The target is glutathione S-transferase from Clytia hemisphaerica.

Target sequence: MAPKYVHHYLDASARGDPIRIVFYAAGVEFEEKLYTFACMPKIKADEKTFPLGQVPALQIDGESYVQSHAILRYLGNEFNLYGMCNKQKLVIDEILYTLLDLEDQSFPTFFFTPKCQKDEKLKKLHDYAVRAYKMFEGILQKNNKGKEYFVGNKLSIADLHLVISLETLKLRLH

Starting minibinder, the first reference: PSFGELLSARIREVAGLYTRLYEEVLAEDDDDDDDDDNPVLRAERRRWLRTMFESPRERVREAMDFINRH

Here is the predicted structure of the unmutated complex.
């Protein structure tokens, strides 16, 4: 009997989209409970659903799990979207956590950085982003001359996460 | 073209967009006001908020259409 999945997130793209695209790619049904920022006090108060007072949370047969990229790795493993061997999982993970680092640097840099730190933070973000995408390109090119996927001959959560991230960035950055 | 070739092209495109945005922010003179007055940064923040909240699940569907075509 297949598990019941409930994905709790904002009615927003952000860290909900990689989880959504993994479910869609696997063809696995899930329920989604959508929240607004006005719901944040209730989210923080519901420690059973939201142990850290944050979204996303994924319920699997009623039990909640948190951390978006831990959730992604679990779903990748359950849906056979996580490579064929330990070395391929390592490559997938380095892509996932590099994307996480980019997200964690980008928002504060553009929204919260004081004027006196702006040039330094912008340069740091730009240099990291360029290096990260160069690394992604290198990983891709090493696998069958860039004609297939990041690893092996099969789609993985690394491919899925990057596709949705690139589609979002294309709209956001122009 | 294969899935990997299209993904590679998108990677290069987005890397170029990061560089262009960075150069445009640096080219704007914003030392009269705080960073909230830099017009390139204001436009980026506006696009960020728009893409975050407008039609989020539609974008996922479009990304799946890309994947399924290849």

All structures and changes in binding described here are computed predictions, not measurements.

Trial 1. In the binder's second helix, L49 rests on target F111 and M52 makes a backbone hydrogen bond with target S13. What does L49I + M52K do?

Prediction: The variant ranks far worse and is dropped. It has no reliable pose, so contacts cannot explain the result. Partly burying a charged lysine may be costly, but either substitution could be responsible.

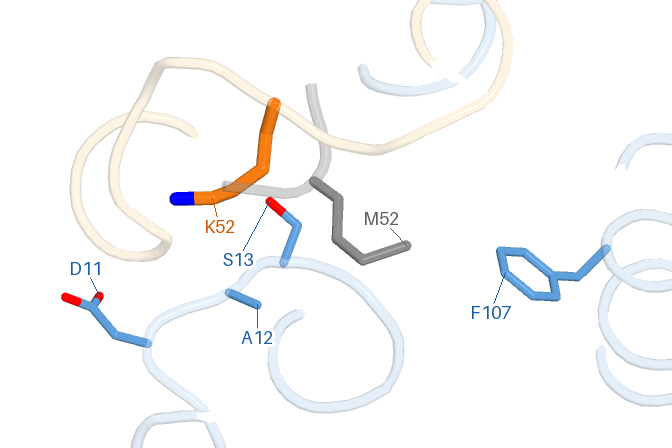
M52K, laid onto the earlier design's pose near target D11, A12, S13 and F107, with the old side chain gray, the new one orange and target residues blue. The close-ups each come from a single predicted structure, whose polar contacts are dashed; the text follows the consensus of the predictions, so the two can differ.

Trial 2. Binder L7, in the first helix, lies against target L140 and F150, while F66, in the third, grazes V163. How does L7A + F66Y fare?

Prediction: It underperforms badly in silico, leaving the reference in place. The model finds no dependable pose. Alanine may leave a hydrophobic hollow unfilled, though the added hydroxyl at 66 could also contribute.

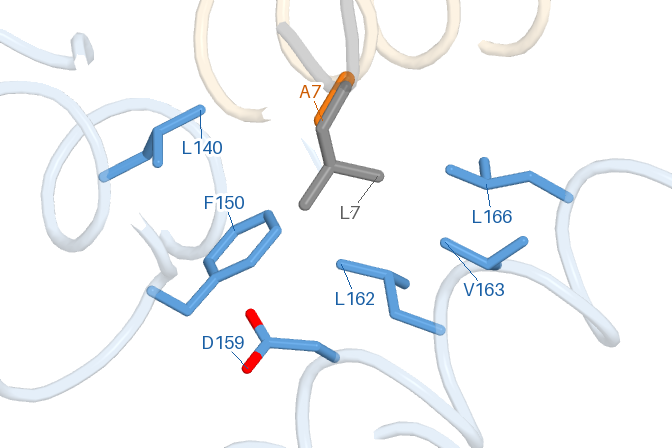
L7A among target L140, F150, L162, V163 and L166.

Trial 3. In the first helix, binder F3 contacts target Y149, L155, D159 and V163, and L26 brushes D119. What follows from F3W + L26T?

Prediction: By the model, the variant is less likely to bind, and it is set aside. W3 loses D159, T26 has no lasting contact, and binder S8 loses its hydrogen bond to target Q141. The larger ring may fit less snugly and shift the helix.

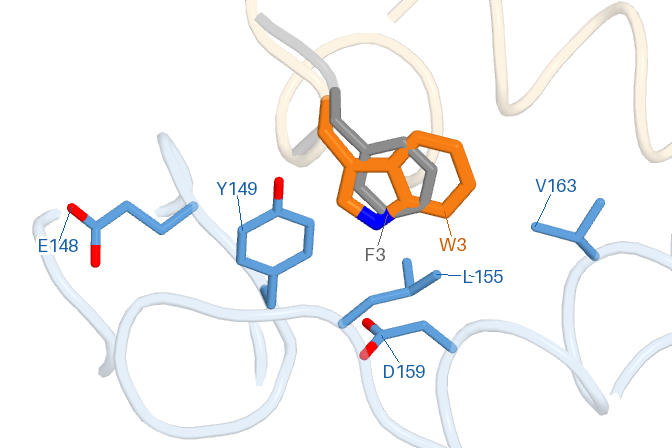
F3W beside target Y149, L155, D159 and V163.

Trial 4. Binder V14 meets target Y133, L166 and L169, and P56, early in the third helix, meets A12 and S13. What is the effect of V14L + P56R?

Prediction: The pair ranks far worse and is discarded. Without a trustworthy pose the cause is uncertain, but a long, charged arginine may be hard to accommodate where compact proline sat.

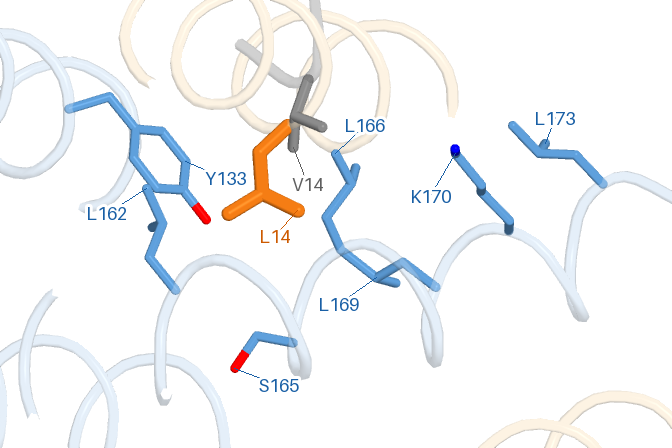
V14L near target Y133, L166, L169 and K170.

Trial 5. Binder R10 touches target L166 and forms a salt bridge with E167, close to the like charge of K170. Binder W48 lies against S106, F107, F110, F111 and R172. How does R10E + W48G compare?

Prediction: It underperforms in silico, so the reference stands. E10 trades partners, pairing with K170 but sitting near negative E167. G48 only skims F111 and R172. Losing a large ring from this aromatic patch is the likelier cause, and glycine also tends to weaken helices.

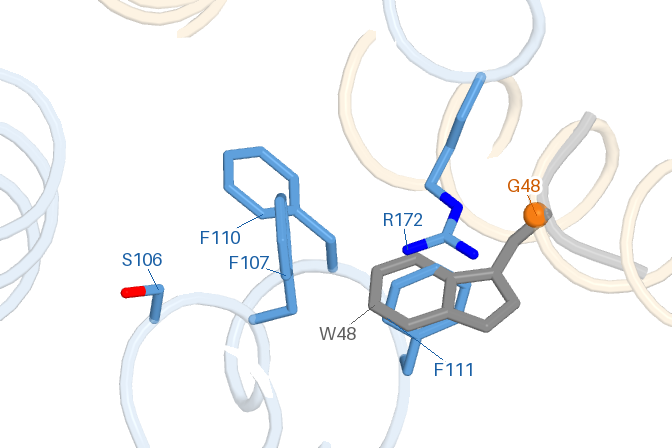
W48G opposite target S106, F107, F110, F111 and R172.

Trial 6. In the second helix, binder E44 touches target F110 and forms a salt bridge with R172, while M52 bonds to S13 through its backbone. What happens with E44F + M52L?

Prediction: The variant outperforms the reference in silico and replaces it. F44 gives up the salt bridge and lies against F110, R172 and L173. L52 keeps the backbone bond and adds contact with A12 and A14. Better nonpolar packing probably helps, though neither substitution can be credited alone.

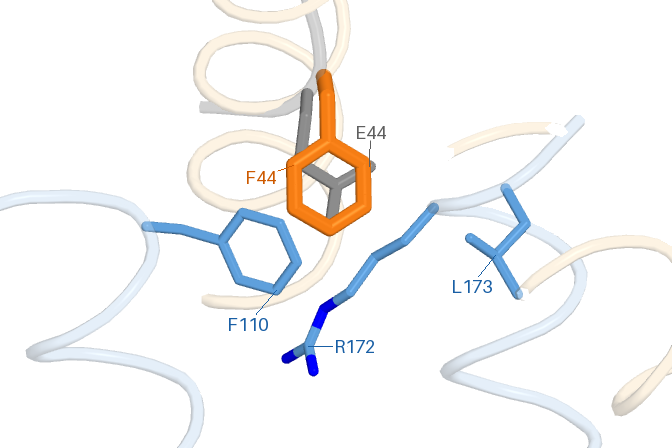
E44F beside target F110, R172 and L173.

Trial 7. Binder D33, in the acidic loop, grazes target K115. Binder R47 touches R172 and H174 and hydrogen bonds to the R172 backbone. What does D33E + R47E change?

Prediction: The ranking is about the same, and neither substitution is kept. E33 has no steady partner, and E47 retains only its packing against R172. The lost contacts may be too exposed to solvent to matter much.

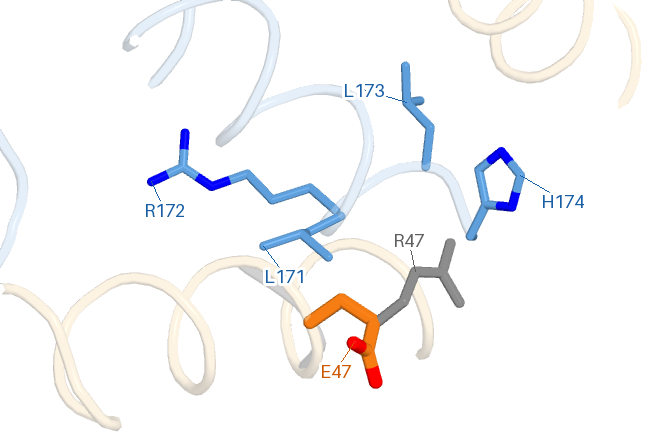
R47E near target L171, R172, L173 and H174.

Trial 8. Binder L7 now contacts target L140, F150 and L162, and I11, a helical turn away, contacts Y133 and L162. What comes of L7F + I11L?

Prediction: This design ranks worse and is not retained. F7 leaves L140 and reaches D159, V163 and L166, while L11 shifts to F136, E137, F150 and L166. Binder F3 loses D159 and V163, suggesting that the bulkier F7 crowds its neighbor out.

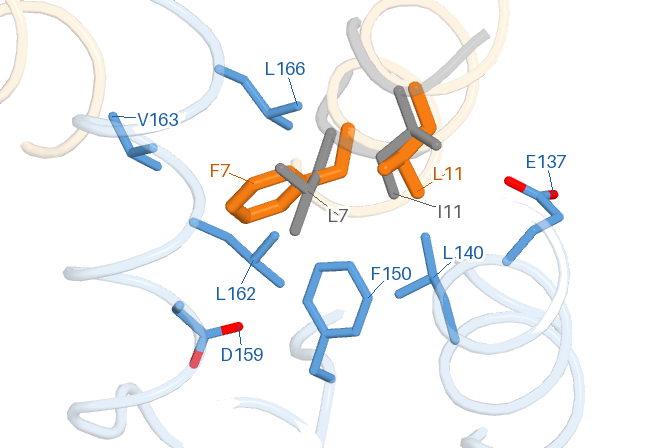
L7F + I11L among target E137, L140, F150, D159, L162, V163 and L166.

Trial 9. Binder L26 brushes target D119, and binder D29, in the loop, sits close to that same negative charge. How does L26V + D29S do?

Prediction: The model finds it about as likely to bind as the reference, which stays. V26 makes no steady contact, and S29 just reaches D119. Removing the like charge brings no evident gain, perhaps because water already screens it.

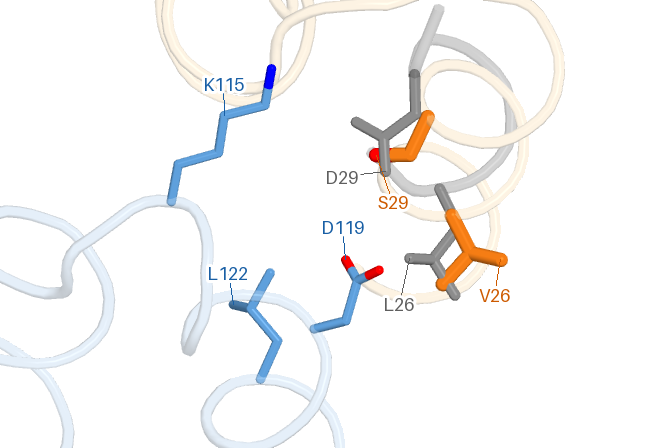
L26V + D29S near target K115, D119 and L122.

Trial 10. Binder L41 rests on target F110 and K118, and F44 on F110, R172 and L173. Where does L41W + F44D rank?

Prediction: It ranks far worse and is rejected. W41 keeps its partners and adds L122, whereas D44 holds only F110. A short, charged side chain probably covers this largely nonpolar surface poorly, consistent with trial 6, although the bulk of W41 may also cost something.

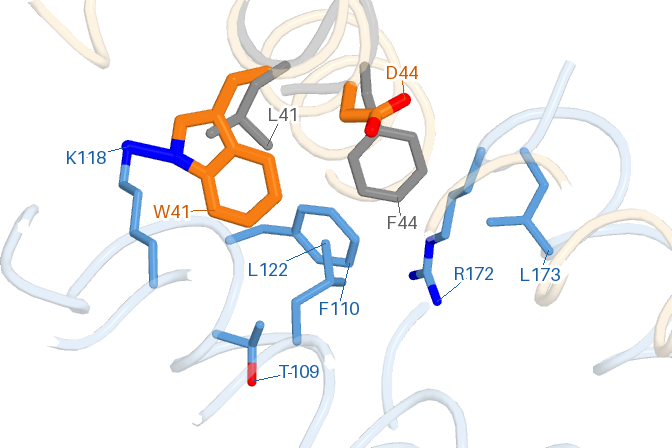
L41W + F44D beside target F110, K118, L122, R172 and L173.

Trial 11. Binder T51 touches target L171 and R172, with hydrogen bonds to R172 and, through its backbone, S13. In the third helix, V60 contacts target D17, R20, I21 and Y24. What does T51V + V60I bring?

Prediction: By the model, this variant is more likely to bind, and it becomes the reference. V51 keeps only L171, while I60 settles against I21, Y24 and I164, away from charged D17 and R20. Both substitutions add hydrophobic character next to nonpolar partners, which may outweigh the lost hydrogen bonds.

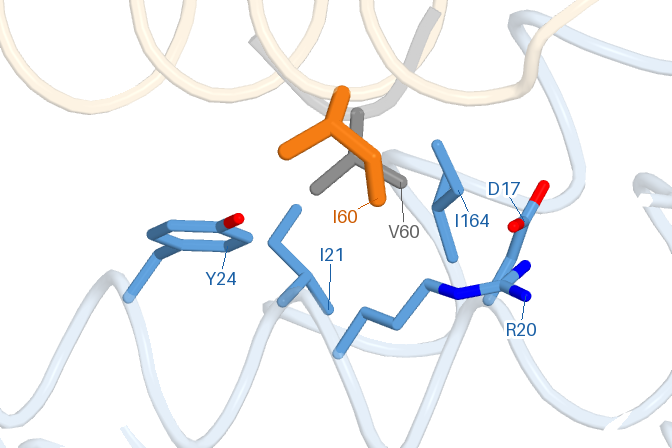
V60I among target D17, R20, I21, Y24 and I164.

Trial 12. Binder W48 spans target S106, F107, F110, F111 and R172, and I67 touches I21, L155, L160 and V163. What is the result of W48F + I67V?

Prediction: The variant performs about equally in silico and is not adopted. F48 keeps F107, F111 and R172, and V67 keeps L155 and L160. The smaller side chains apparently preserve enough of the packing.

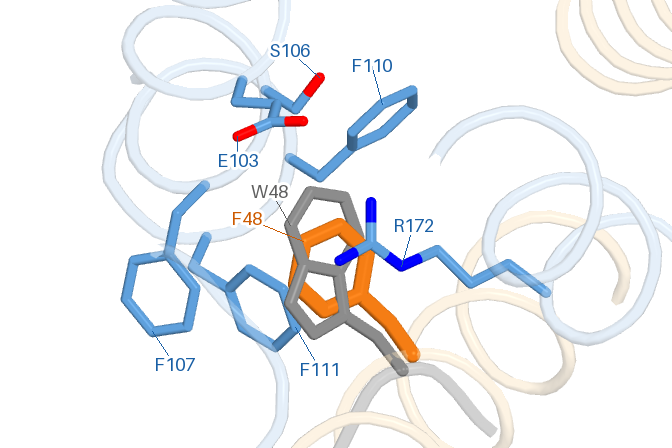
W48F facing target S106, F107, F110, F111 and R172.

Trial 13. Binder W48 still occupies the aromatic patch, and I60 lies against target I21, Y24 and I164. How does W48F + I60V compare?

Prediction: It ranks worse, and the reference holds. F48 behaves as before. V60 keeps the isoleucine's partners and regains D17 and R20, but binder R59 loses its salt bridge to D17 and its contact with I164. Since W48F is tolerated in trial 12, the return to valine is the likely cause, suggesting that isoleucine fills this site better.

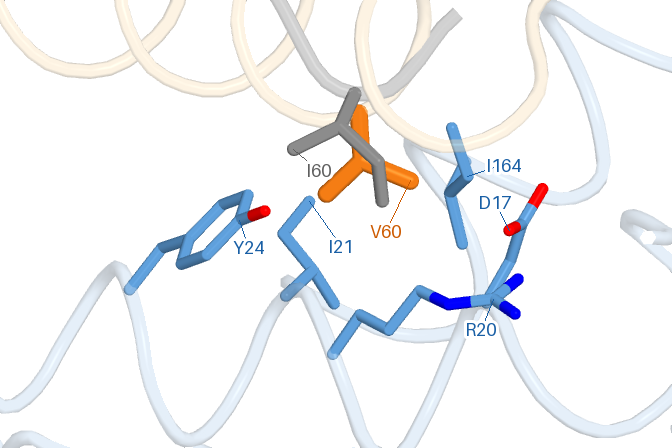
I60V near target D17, R20, I21, Y24 and I164.

Trial 14. Binder L21 contacts target F110 and L173, and F66 leans on V163. What do the substitutions L21A + F66N do?

Prediction: They underperform in silico and are left behind. A21 scarcely reaches L173, and N66 has no stable partner. Both remove hydrophobic packing, which probably explains the decline, though their shares cannot be separated.

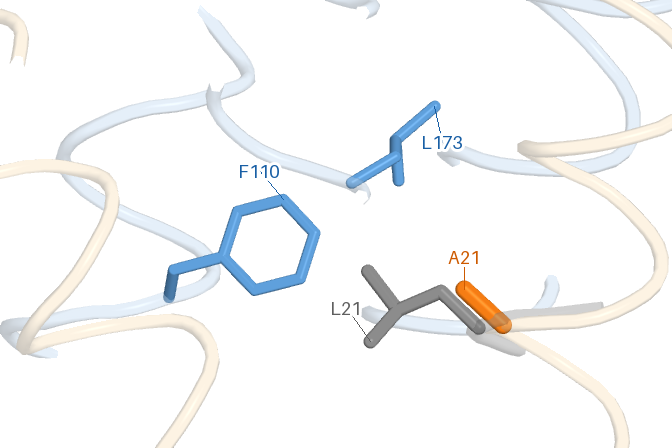
L21A opposite target F110 and L173.

Trial 15. Binder V14 now touches target L166 and L169, and L49 rests on F111. How does V14L + L49V turn out?

Prediction: The ranking is essentially level, so the reference is unchanged. L14 exchanges L169 for K170, binder E13 loses its salt bridge to K170, and V49 still meets F111. Tolerance here points toward P56R in trial 4 and M52K in trial 1 as the damaging substitutions, although the reference has since changed and I49 differs from V49.

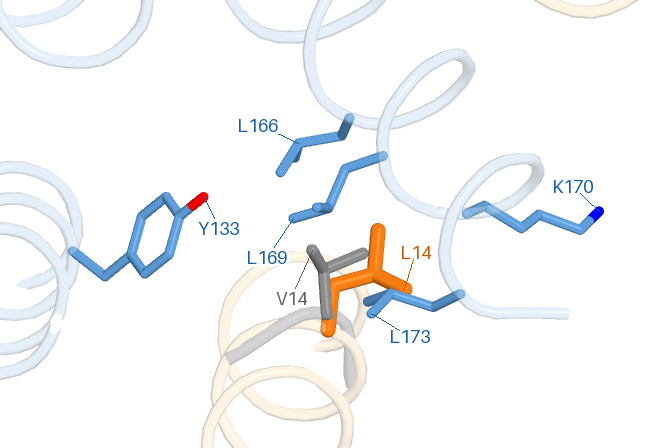
V14L beside target Y133, L166, L169, K170 and L173.

The best design comes from trial 11. It carries E44F + T51V + M52L + V60I and ranks far better than the start, with a confidently predicted interface.

Final sequence: PSFGELLSARIREVAGLYTRLYEEVLAEDDDDDDDDDNPVLRAFRRRWLRVLFESPRERIREAMDFINRH

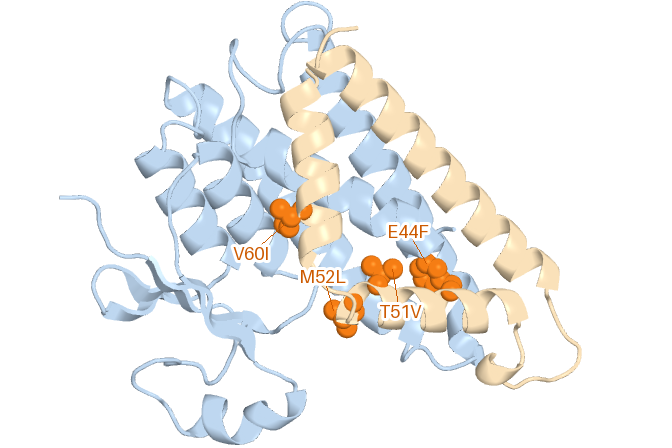
The whole final complex, with the target pale blue, the binder pale orange and side chains that differ from the start shown as orange spheres.

For this target, the predictions favor well-fitted hydrophobic side chains on all three binder helices. In the first, they favor F3, L7 and I11 along the surface formed by target Y133, L140, Y149, F150 and L162, and L21 against F110 and L173. In the second, they favor phenylalanine at 44 and either tryptophan or phenylalanine at 48, covering target F107, F110, F111 and R172, with nonpolar V51 and L52 alongside. In the third, they favor isoleucine at 60 against target I21, Y24 and I164, and phenylalanine at 66 near V163. Binder positions 14, 26, 29, 33, 47, 49 and 67 appear more forgiving.

Because substitutions come in pairs, the cautions are inferences. The predictions disfavor extra bulk at binder positions 3 and 7, drastic shortening at 7, 21 or 48, and charge at 44, 52 or 56.